# Designing a nanobody against gamma-glutamylcyclotransferase

Target, gamma-glutamylcyclotransferase from Gammaproteobacteria: MTIRVAVYGTLKKGLSNAHYLEHAHYLGTDCLTDIVLYDLGPWPGARLEASLGIDVEVYEIDTNQLQQLDELEDYDAIEPRNGMYDRIQIETRFGLAWVYLYLLPVEGRPRICSGGWLPGEGRDHRNMNDMEETTI

Starting nanobody, numbered sequentially: QVQLQESGGGLVQAGGSLRLSCAASGTTVEGAYMGWYRQAPGKEREFVATIWGNDKTNYADSVKGRFTISRDNAKNTVYLQMNSLKPEDTAVYYCAVVPDLNRRKLYWGQGTQVTVSS

The two are predicted to dock like this:
Amino acid sequence: MTIRVAVYGTLKKGLSNAHYLEHAHYLGTDCLTDIVLYDLGPWPGARLEASLGIDVEVYEIDTNQLQQLDELEDYDAIEPRNGMYDRIQIETRFGLAWVYLYLLPVEGRPRICSGGWLPGEGRDHRNMNDMEETTI
Amino acid sequence: QVQLQESGGGLVQAGGSLRLSCAASGTTVEGAYMGWYRQAPGKEREFVATIWGNDKTNYADSVKGRFTISRDNAKNTVYLQMNSLKPEDTAVYYCAVVPDLNRRKLYWGQGTQVTVSS
């Protein structure tokens, strides 16, 4: 069975956890309108909410890689509500892919409705009511 | 065993101040992702403040300018200074920690009650 993951945070190329995917088969990018991001400080979290499009990177992975990602994200396969992230399959242009969904409170967190998350790079995501700007 | 012990809650008049403390054991607060959350009766738990890295911070909009999160690495303790308190700040306040950034598991304290009277 082919396993795909769509990532939006520290697992993206050039970010702090990219090494988890260094041997995975990179498929490309996509823009998901089924999720929004919340900025949690050192990492983001997605919620299943309609957005103007969140940039993701999609990888093909094996079972061992999925286990390593589940450990990083504190996903509890037996009772997901005990973990920090759940995961769900979302359609991408490469097929269904796992997307990690943040389970803890987001009220008052900065919300990212379009584009992507970057840790502390020159971009003021804290003032965004809606990140859909016409420029890329 | 990661354990968090909150203290400093109590009854205070509106406009007053309190300082909450969260003493950690079984982990260090230096370098950890630490936070405060609160839950009022009949409401969902909500985010208040976080501190991580080299004292980077983030606050819920409802508390910005009134609350300050800080830590004392030598005492292995995180604080929440709450100024200009309002009746809507009444809640049980919980400390939380992610001790290992390679695993995003959040550990919770038992909570401390803050009651703001008008």

Every structure and outcome here is a computed prediction rather than a laboratory measurement.

## CDR3 and the neighboring loops

Trial 1. How do T50Q in CDR2 and N102D in CDR3 affect the starting design's affinity?

Result: Predicted affinity falls sharply. Binder T50 only grazes target L40 and R109, as binder N102 does target N17, Y20, E71 and L72. The mutant cannot be placed reliably, so contacts offer no explanation. The starting design remains the parent, the best design so far.

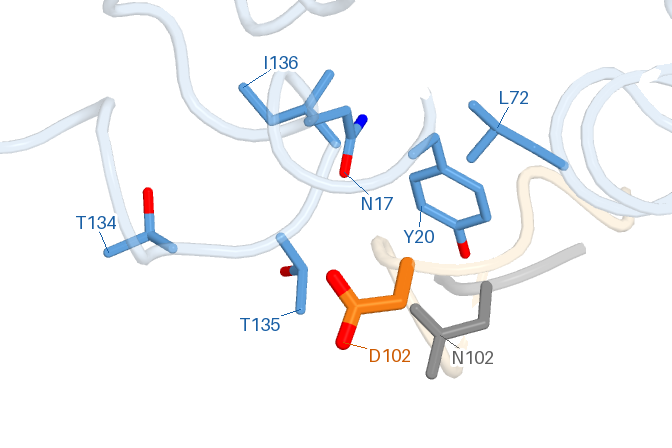
N102D near target N17, Y20 and L72, with the old side chain gray, the new one orange and target residues blue. These views use one predicted model apiece and draw its polar contacts as dashes; the text counts only contacts that most of the models share.

Trial 2. Relative to the parent, would N102L and R104P, both in CDR3, be expected to raise or lower binding?

Result: Lower it greatly, the prediction says. Binder R104 hydrogen-bonds to target T10, pairs with E73 and makes a backbone hydrogen bond with L72. Proline, lacking both charge and a backbone NH, keeps only the packing on target W43 and M84. That loss probably matters more than L102, which remains peripheral.

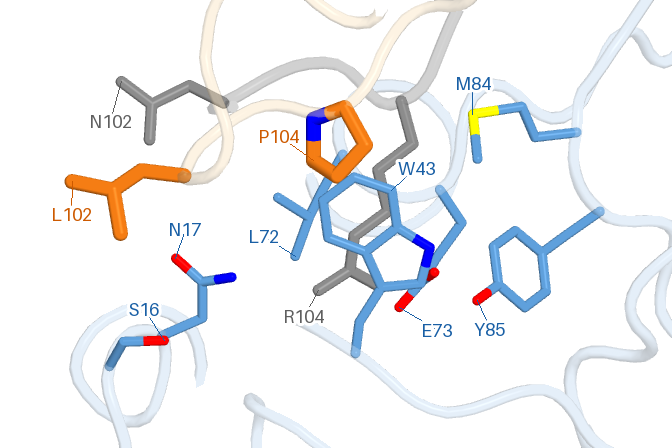
R104P and N102L with target N17, W43, L72, E73 and M84.

Trial 3. How would you describe the impact of Y33K, Y59R, N102H and L106M, spread across all three CDRs?

Result: Strongly negative for predicted binding. In the parent, Y33 rests on target P42 and W43 and hydrogen-bonds to L40 and R109, while binder L106 lies against target M84 and L104. Binder Y59 and N102 make little contact. Losing the Y33 ring may hurt, but the mutant has no dependable pose to inspect.

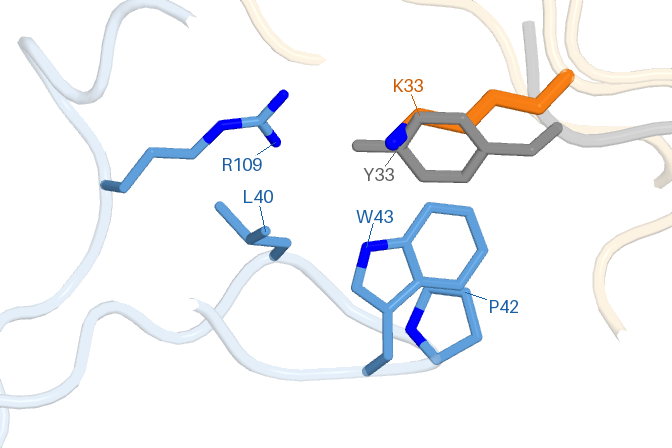
Y33K with target L40, P42, W43 and R109.

Trial 4. What's the binding verdict on V98L and R104F in CDR3?

Result: Indifferent, with no real change predicted. Binder L98 meets target W43, as valine does. Binder F104 gives up arginine's side-chain bonds but keeps the backbone bond and nestles among target W43, L72, E73, M84 and Y85. Broader packing may offset the lost polar contacts. Neither mutation is kept.

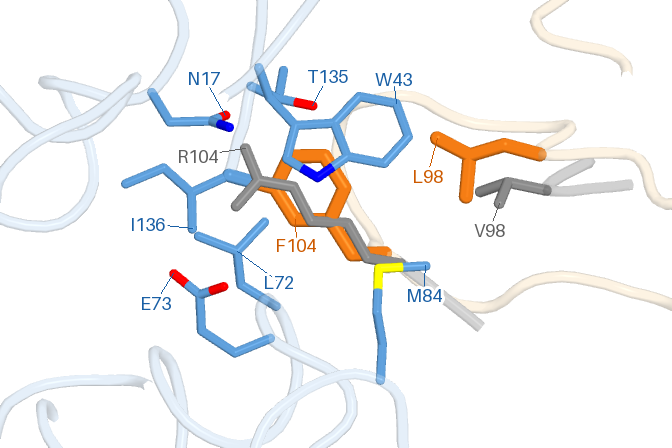
R104F and V98L with target W43, L72, E73 and M84.

Trial 5. What effect do N102D and R103K in CDR3 have on affinity?

Result: Predicted affinity increases, and this becomes the parent. The salt bridge from binder position 103 moves from target D74 to E71, while binder D102 stays in light contact. Elsewhere, binder N58 replaces Y37 in bonding to target R109, and binder R104 trades its bridge to target E73 for packing on L72. Neither mutation can be credited alone.

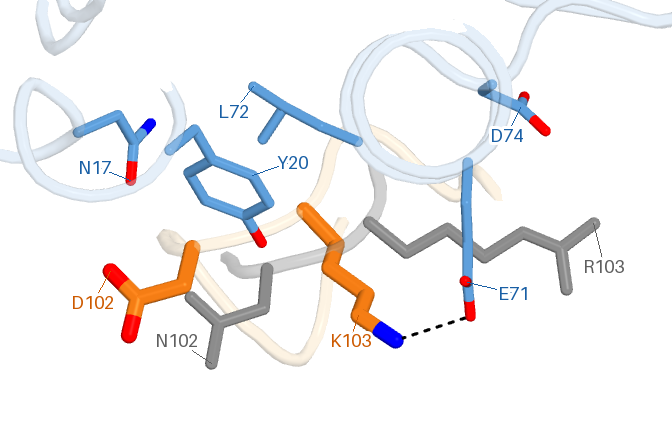
N102D and R103K with target N17, Y20, E71, L72 and D74.

## CDR2 and the surface around target R109

Trial 6. Should T50Q and K56R, both in CDR2, raise or lower binding relative to the parent?

Result: Neither; modelled binding is about the same, so the parent stays. The longer Q50 hydrogen-bonds to target R109 and the L40 backbone, and binder R56 leans on target H125. However, the pose shifts and binder Y33 loses those same two bonds, plus its contact with target P42. Gains and losses may cancel.

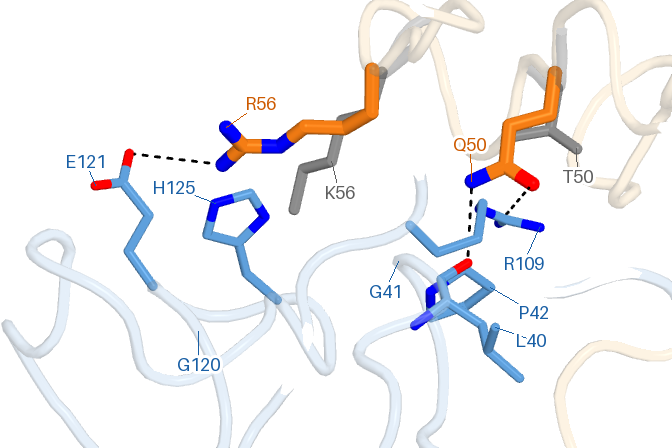
K56R and T50Q with target L40, R109, G120 and H125.

Trial 7. What impact would you expect from pairing T50Q with N58D, also in CDR2?

Result: Positive for predicted binding, and both mutations carry forward. Binder Q50 again takes over Y33's hydrogen bonds, while D58 loses asparagine's bond to target R109 and has no stable partner. Binder L101, K103 and L106 gain contacts with target P42, L72 and D74, respectively. Given trial 6, any benefit of Q50 seems to depend on its companions.

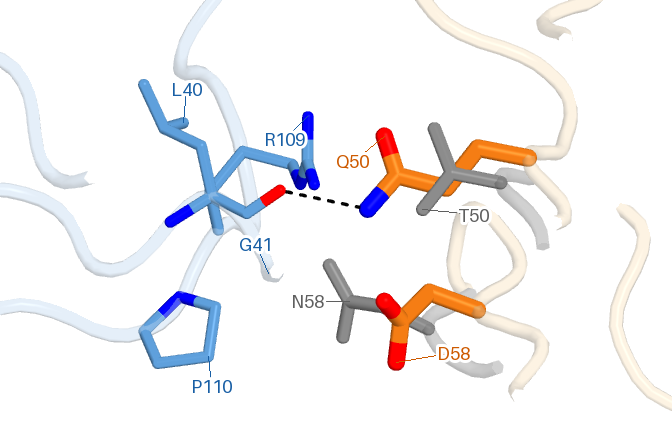
T50Q and N58D with target L40, G41, R109 and P110.

Trial 8. What's the verdict on A32S in CDR1 with K56R?

Result: Indifferent; computed binding hardly moves, and neither is adopted. Binder position 32 has no lasting target contact either way. Position 56 merely exchanges a brush with target D124 and H125 for one with G120.

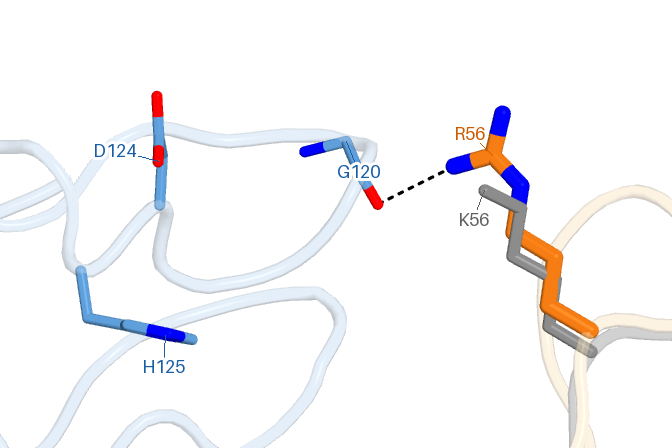
K56R with target G120, D124 and H125.

Trial 9. How does affinity respond to Q50D with L101E in CDR3?

Result: Predicted affinity decreases steeply. Binder D50 forms a salt bridge with target R109 but loses the bond to the L40 backbone. Binder E101 only skims target W43, whereas leucine packs against both P42 and W43. A carboxylate probably suits that nonpolar patch poorly, though either mutation could be responsible.

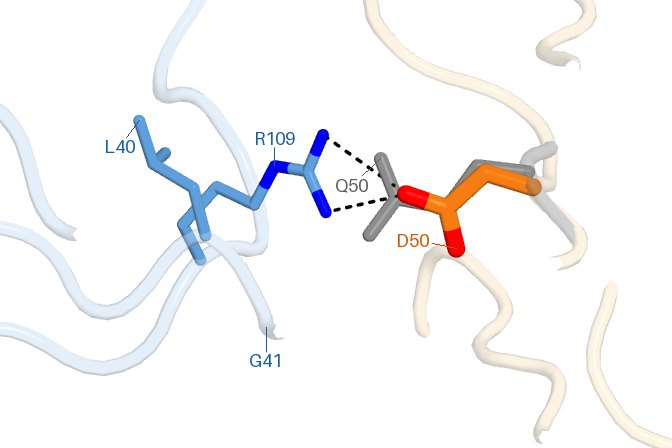
Q50D with target L40, G41 and R109.

## The site between target W43, L72 and M84

Trial 10. Would Y33L, K56Y, D102Y and R104Y together raise or lower binding?

Result: Lower it substantially, as modelled. Each new residue finds partners: L33 on target P42 and W43, Y56 on target N127, and Y102 at target S16 and Y20. Binder Y104 even keeps the bonds to target T10 and L72. But the pose shifts, binder D102's bridge to target R123 disappears, and binder L101, K103 and L106 lose contacts, suggesting a less well seated CDR3.

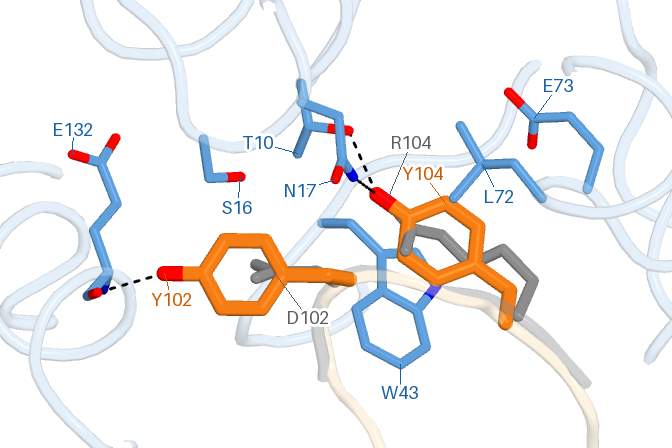
R104Y and D102Y with target T10, S16, N17, W43 and L72.

Trial 11. How would you describe the impact of K103R and R104P?

Result: Very negative for predicted binding. Binder R103 only brushes target L72, where lysine packs. Binder P104 still meets target W43, L72 and M84 but loses both of arginine's hydrogen bonds. The echo of trial 2 makes proline the likelier cause.

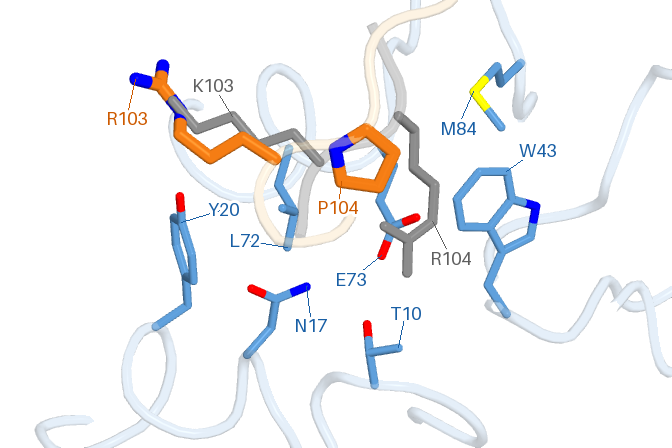
R104P and K103R with target T10, Y20, W43, L72 and M84.

Trial 12. What's the binding verdict on K56N and R104I?

Result: Unfavorable, with much weaker binding predicted. Binder position 56 stays marginal. I104 preserves the backbone bond to target L72 and packing on W43 and M84, but no longer engages T10, E73 or Y85. Binder D102, K103 and L106 lose contacts too. A short, branched side chain apparently fills this site poorly.

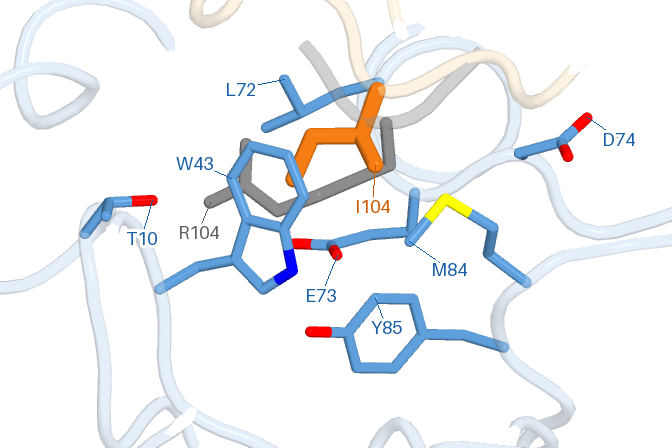
R104I with target T10, W43, L72, E73, M84 and Y85.

## The CDR loops and target L40 to W43

Trial 13. What happens to affinity with A32S and M34A in CDR1, plus N54G and T57V in CDR2?

Result: Predicted affinity increases, and all four join the parent. None of these positions holds a steady target contact before or after, so contacts do not explain the gain. An effect on loop shape is possible.

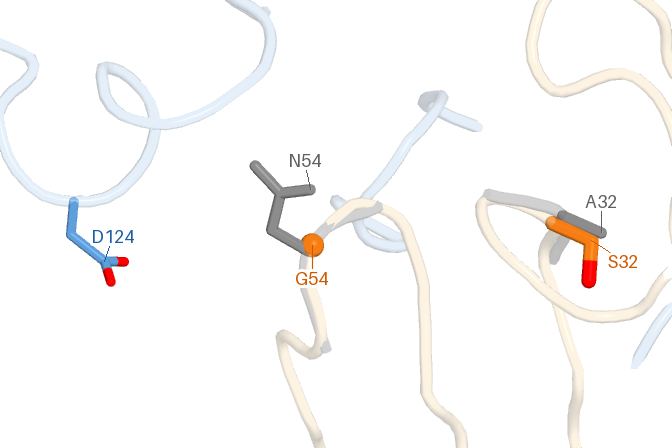
N54G and A32S with target D124.

Trial 14. Relative to this parent, would L101F and D102E raise or lower binding?

Result: Lower it, by prediction. Binder F101 adds target W43 to its contact with P42, and the backbone bond at binder position 102 moves from target N17 to Y20. Binder K103 leaves target L72 for a salt bridge with E71. These exchanges do not clearly account for the decline.

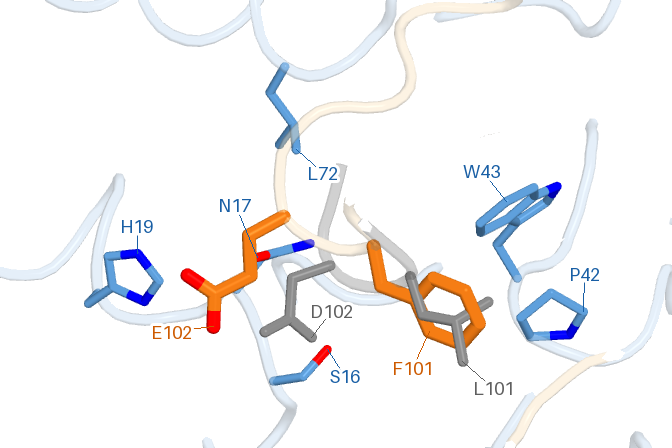
D102E and L101F with target N17, P42, W43 and L72.

Trial 15. What is the impact of W52Q and K56S in CDR2?

Result: Heavily negative for computed binding. Binder W52 covers target G41 and P42, but glutamine keeps only P42. Binder S56 loses just a glancing contact with target G120, so removing the broad indole ring is the more plausible cause.

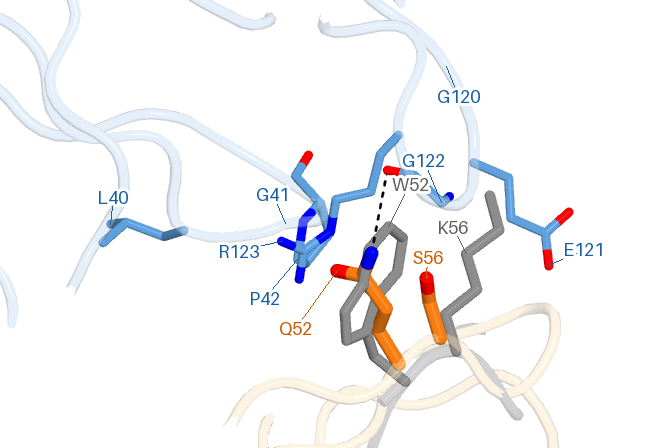
W52Q and K56S with target G41, P42 and G120.

Trial 16. What's the verdict on V98I and L101V in CDR3?

Result: Unfavorable: far weaker modelled binding. Binder I98 reaches target M84 as well as W43, but the shorter V101 loses target P42. Binder Y33 also comes away from target P42 and W43. Even conservative swaps seem able to upset this cluster.

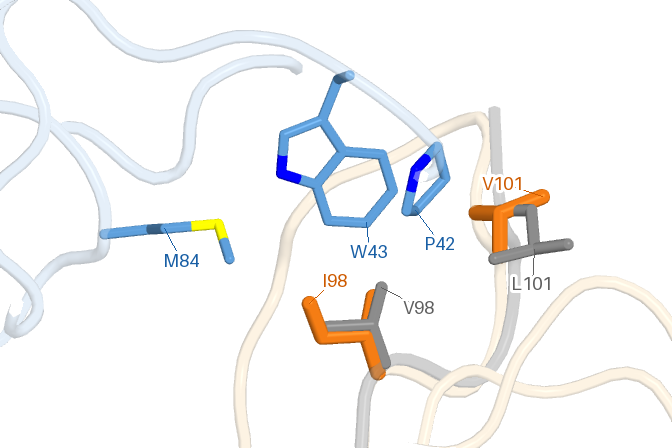
V98I and L101V with target P42, W43 and M84.

Trial 17. How do Q50N and K103Y affect affinity?

Result: Predicted affinity drops greatly. Binder N50, one carbon shorter, bonds to target R109 but misses the L40 backbone, and binder Y103 rests on target E71 instead of L72. The pose shifts: binder Y33 regains its hydrogen bonds, while L101 and D102 lose contacts. Either mutation may drive the loss.

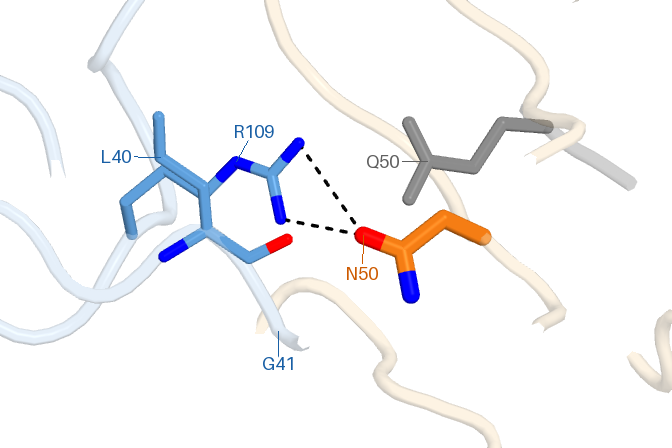
Q50N with target L40, G41 and R109.

## The whole interface

The best design comes from trial 13 and is predicted to bind far better than the start. It carries A32S, M34A, T50Q, N54G, T57V, N58D, D102 from N102D, and K103 from R103K.

Final sequence: QVQLQESGGGLVQAGGSLRLSCAASGTTVEGSYAGWYRQAPGKEREFVAQIWGGDKVDYADSVKGRFTISRDNAKNTVYLQMNSLKPEDTAVYYCAVVPDLDKRKLYWGQGTQVTVSS

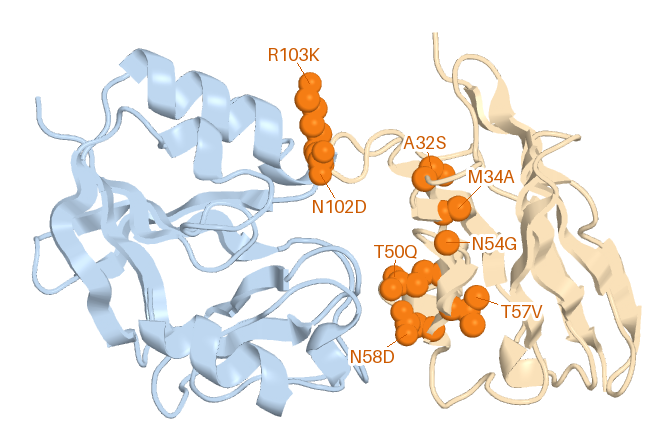
The final complex, target pale blue and binder pale orange, with side chains that differ from the start as orange spheres.

The predictions favor close nonpolar cover over target G41, P42 and W43, supplied by the binder's aromatic Y33 and W52 and aliphatic V98 and L101. Binder position 104 appears to need a large side chain and a free backbone NH: arginine serves, and phenylalanine is tolerated alongside V98L. Binder Q50 has the reach to link target L40 and R109.

Around this core, the favored design pairs binder D58 with target R123 and binder K105 with target D74, while binder D102 and K103 meet target N17 and L72. Binder L106 and framework Y37, R45, F47 and W108 add packing along target M84, L104, P105 and R109.

Because mutations come in groups, the cautions are inferences. The predictions disfavor binders with proline or isoleucine at 104, aspartate or asparagine at 50, a non-aromatic residue at 33 or 52, or glutamate, valine or phenylalanine in place of L101.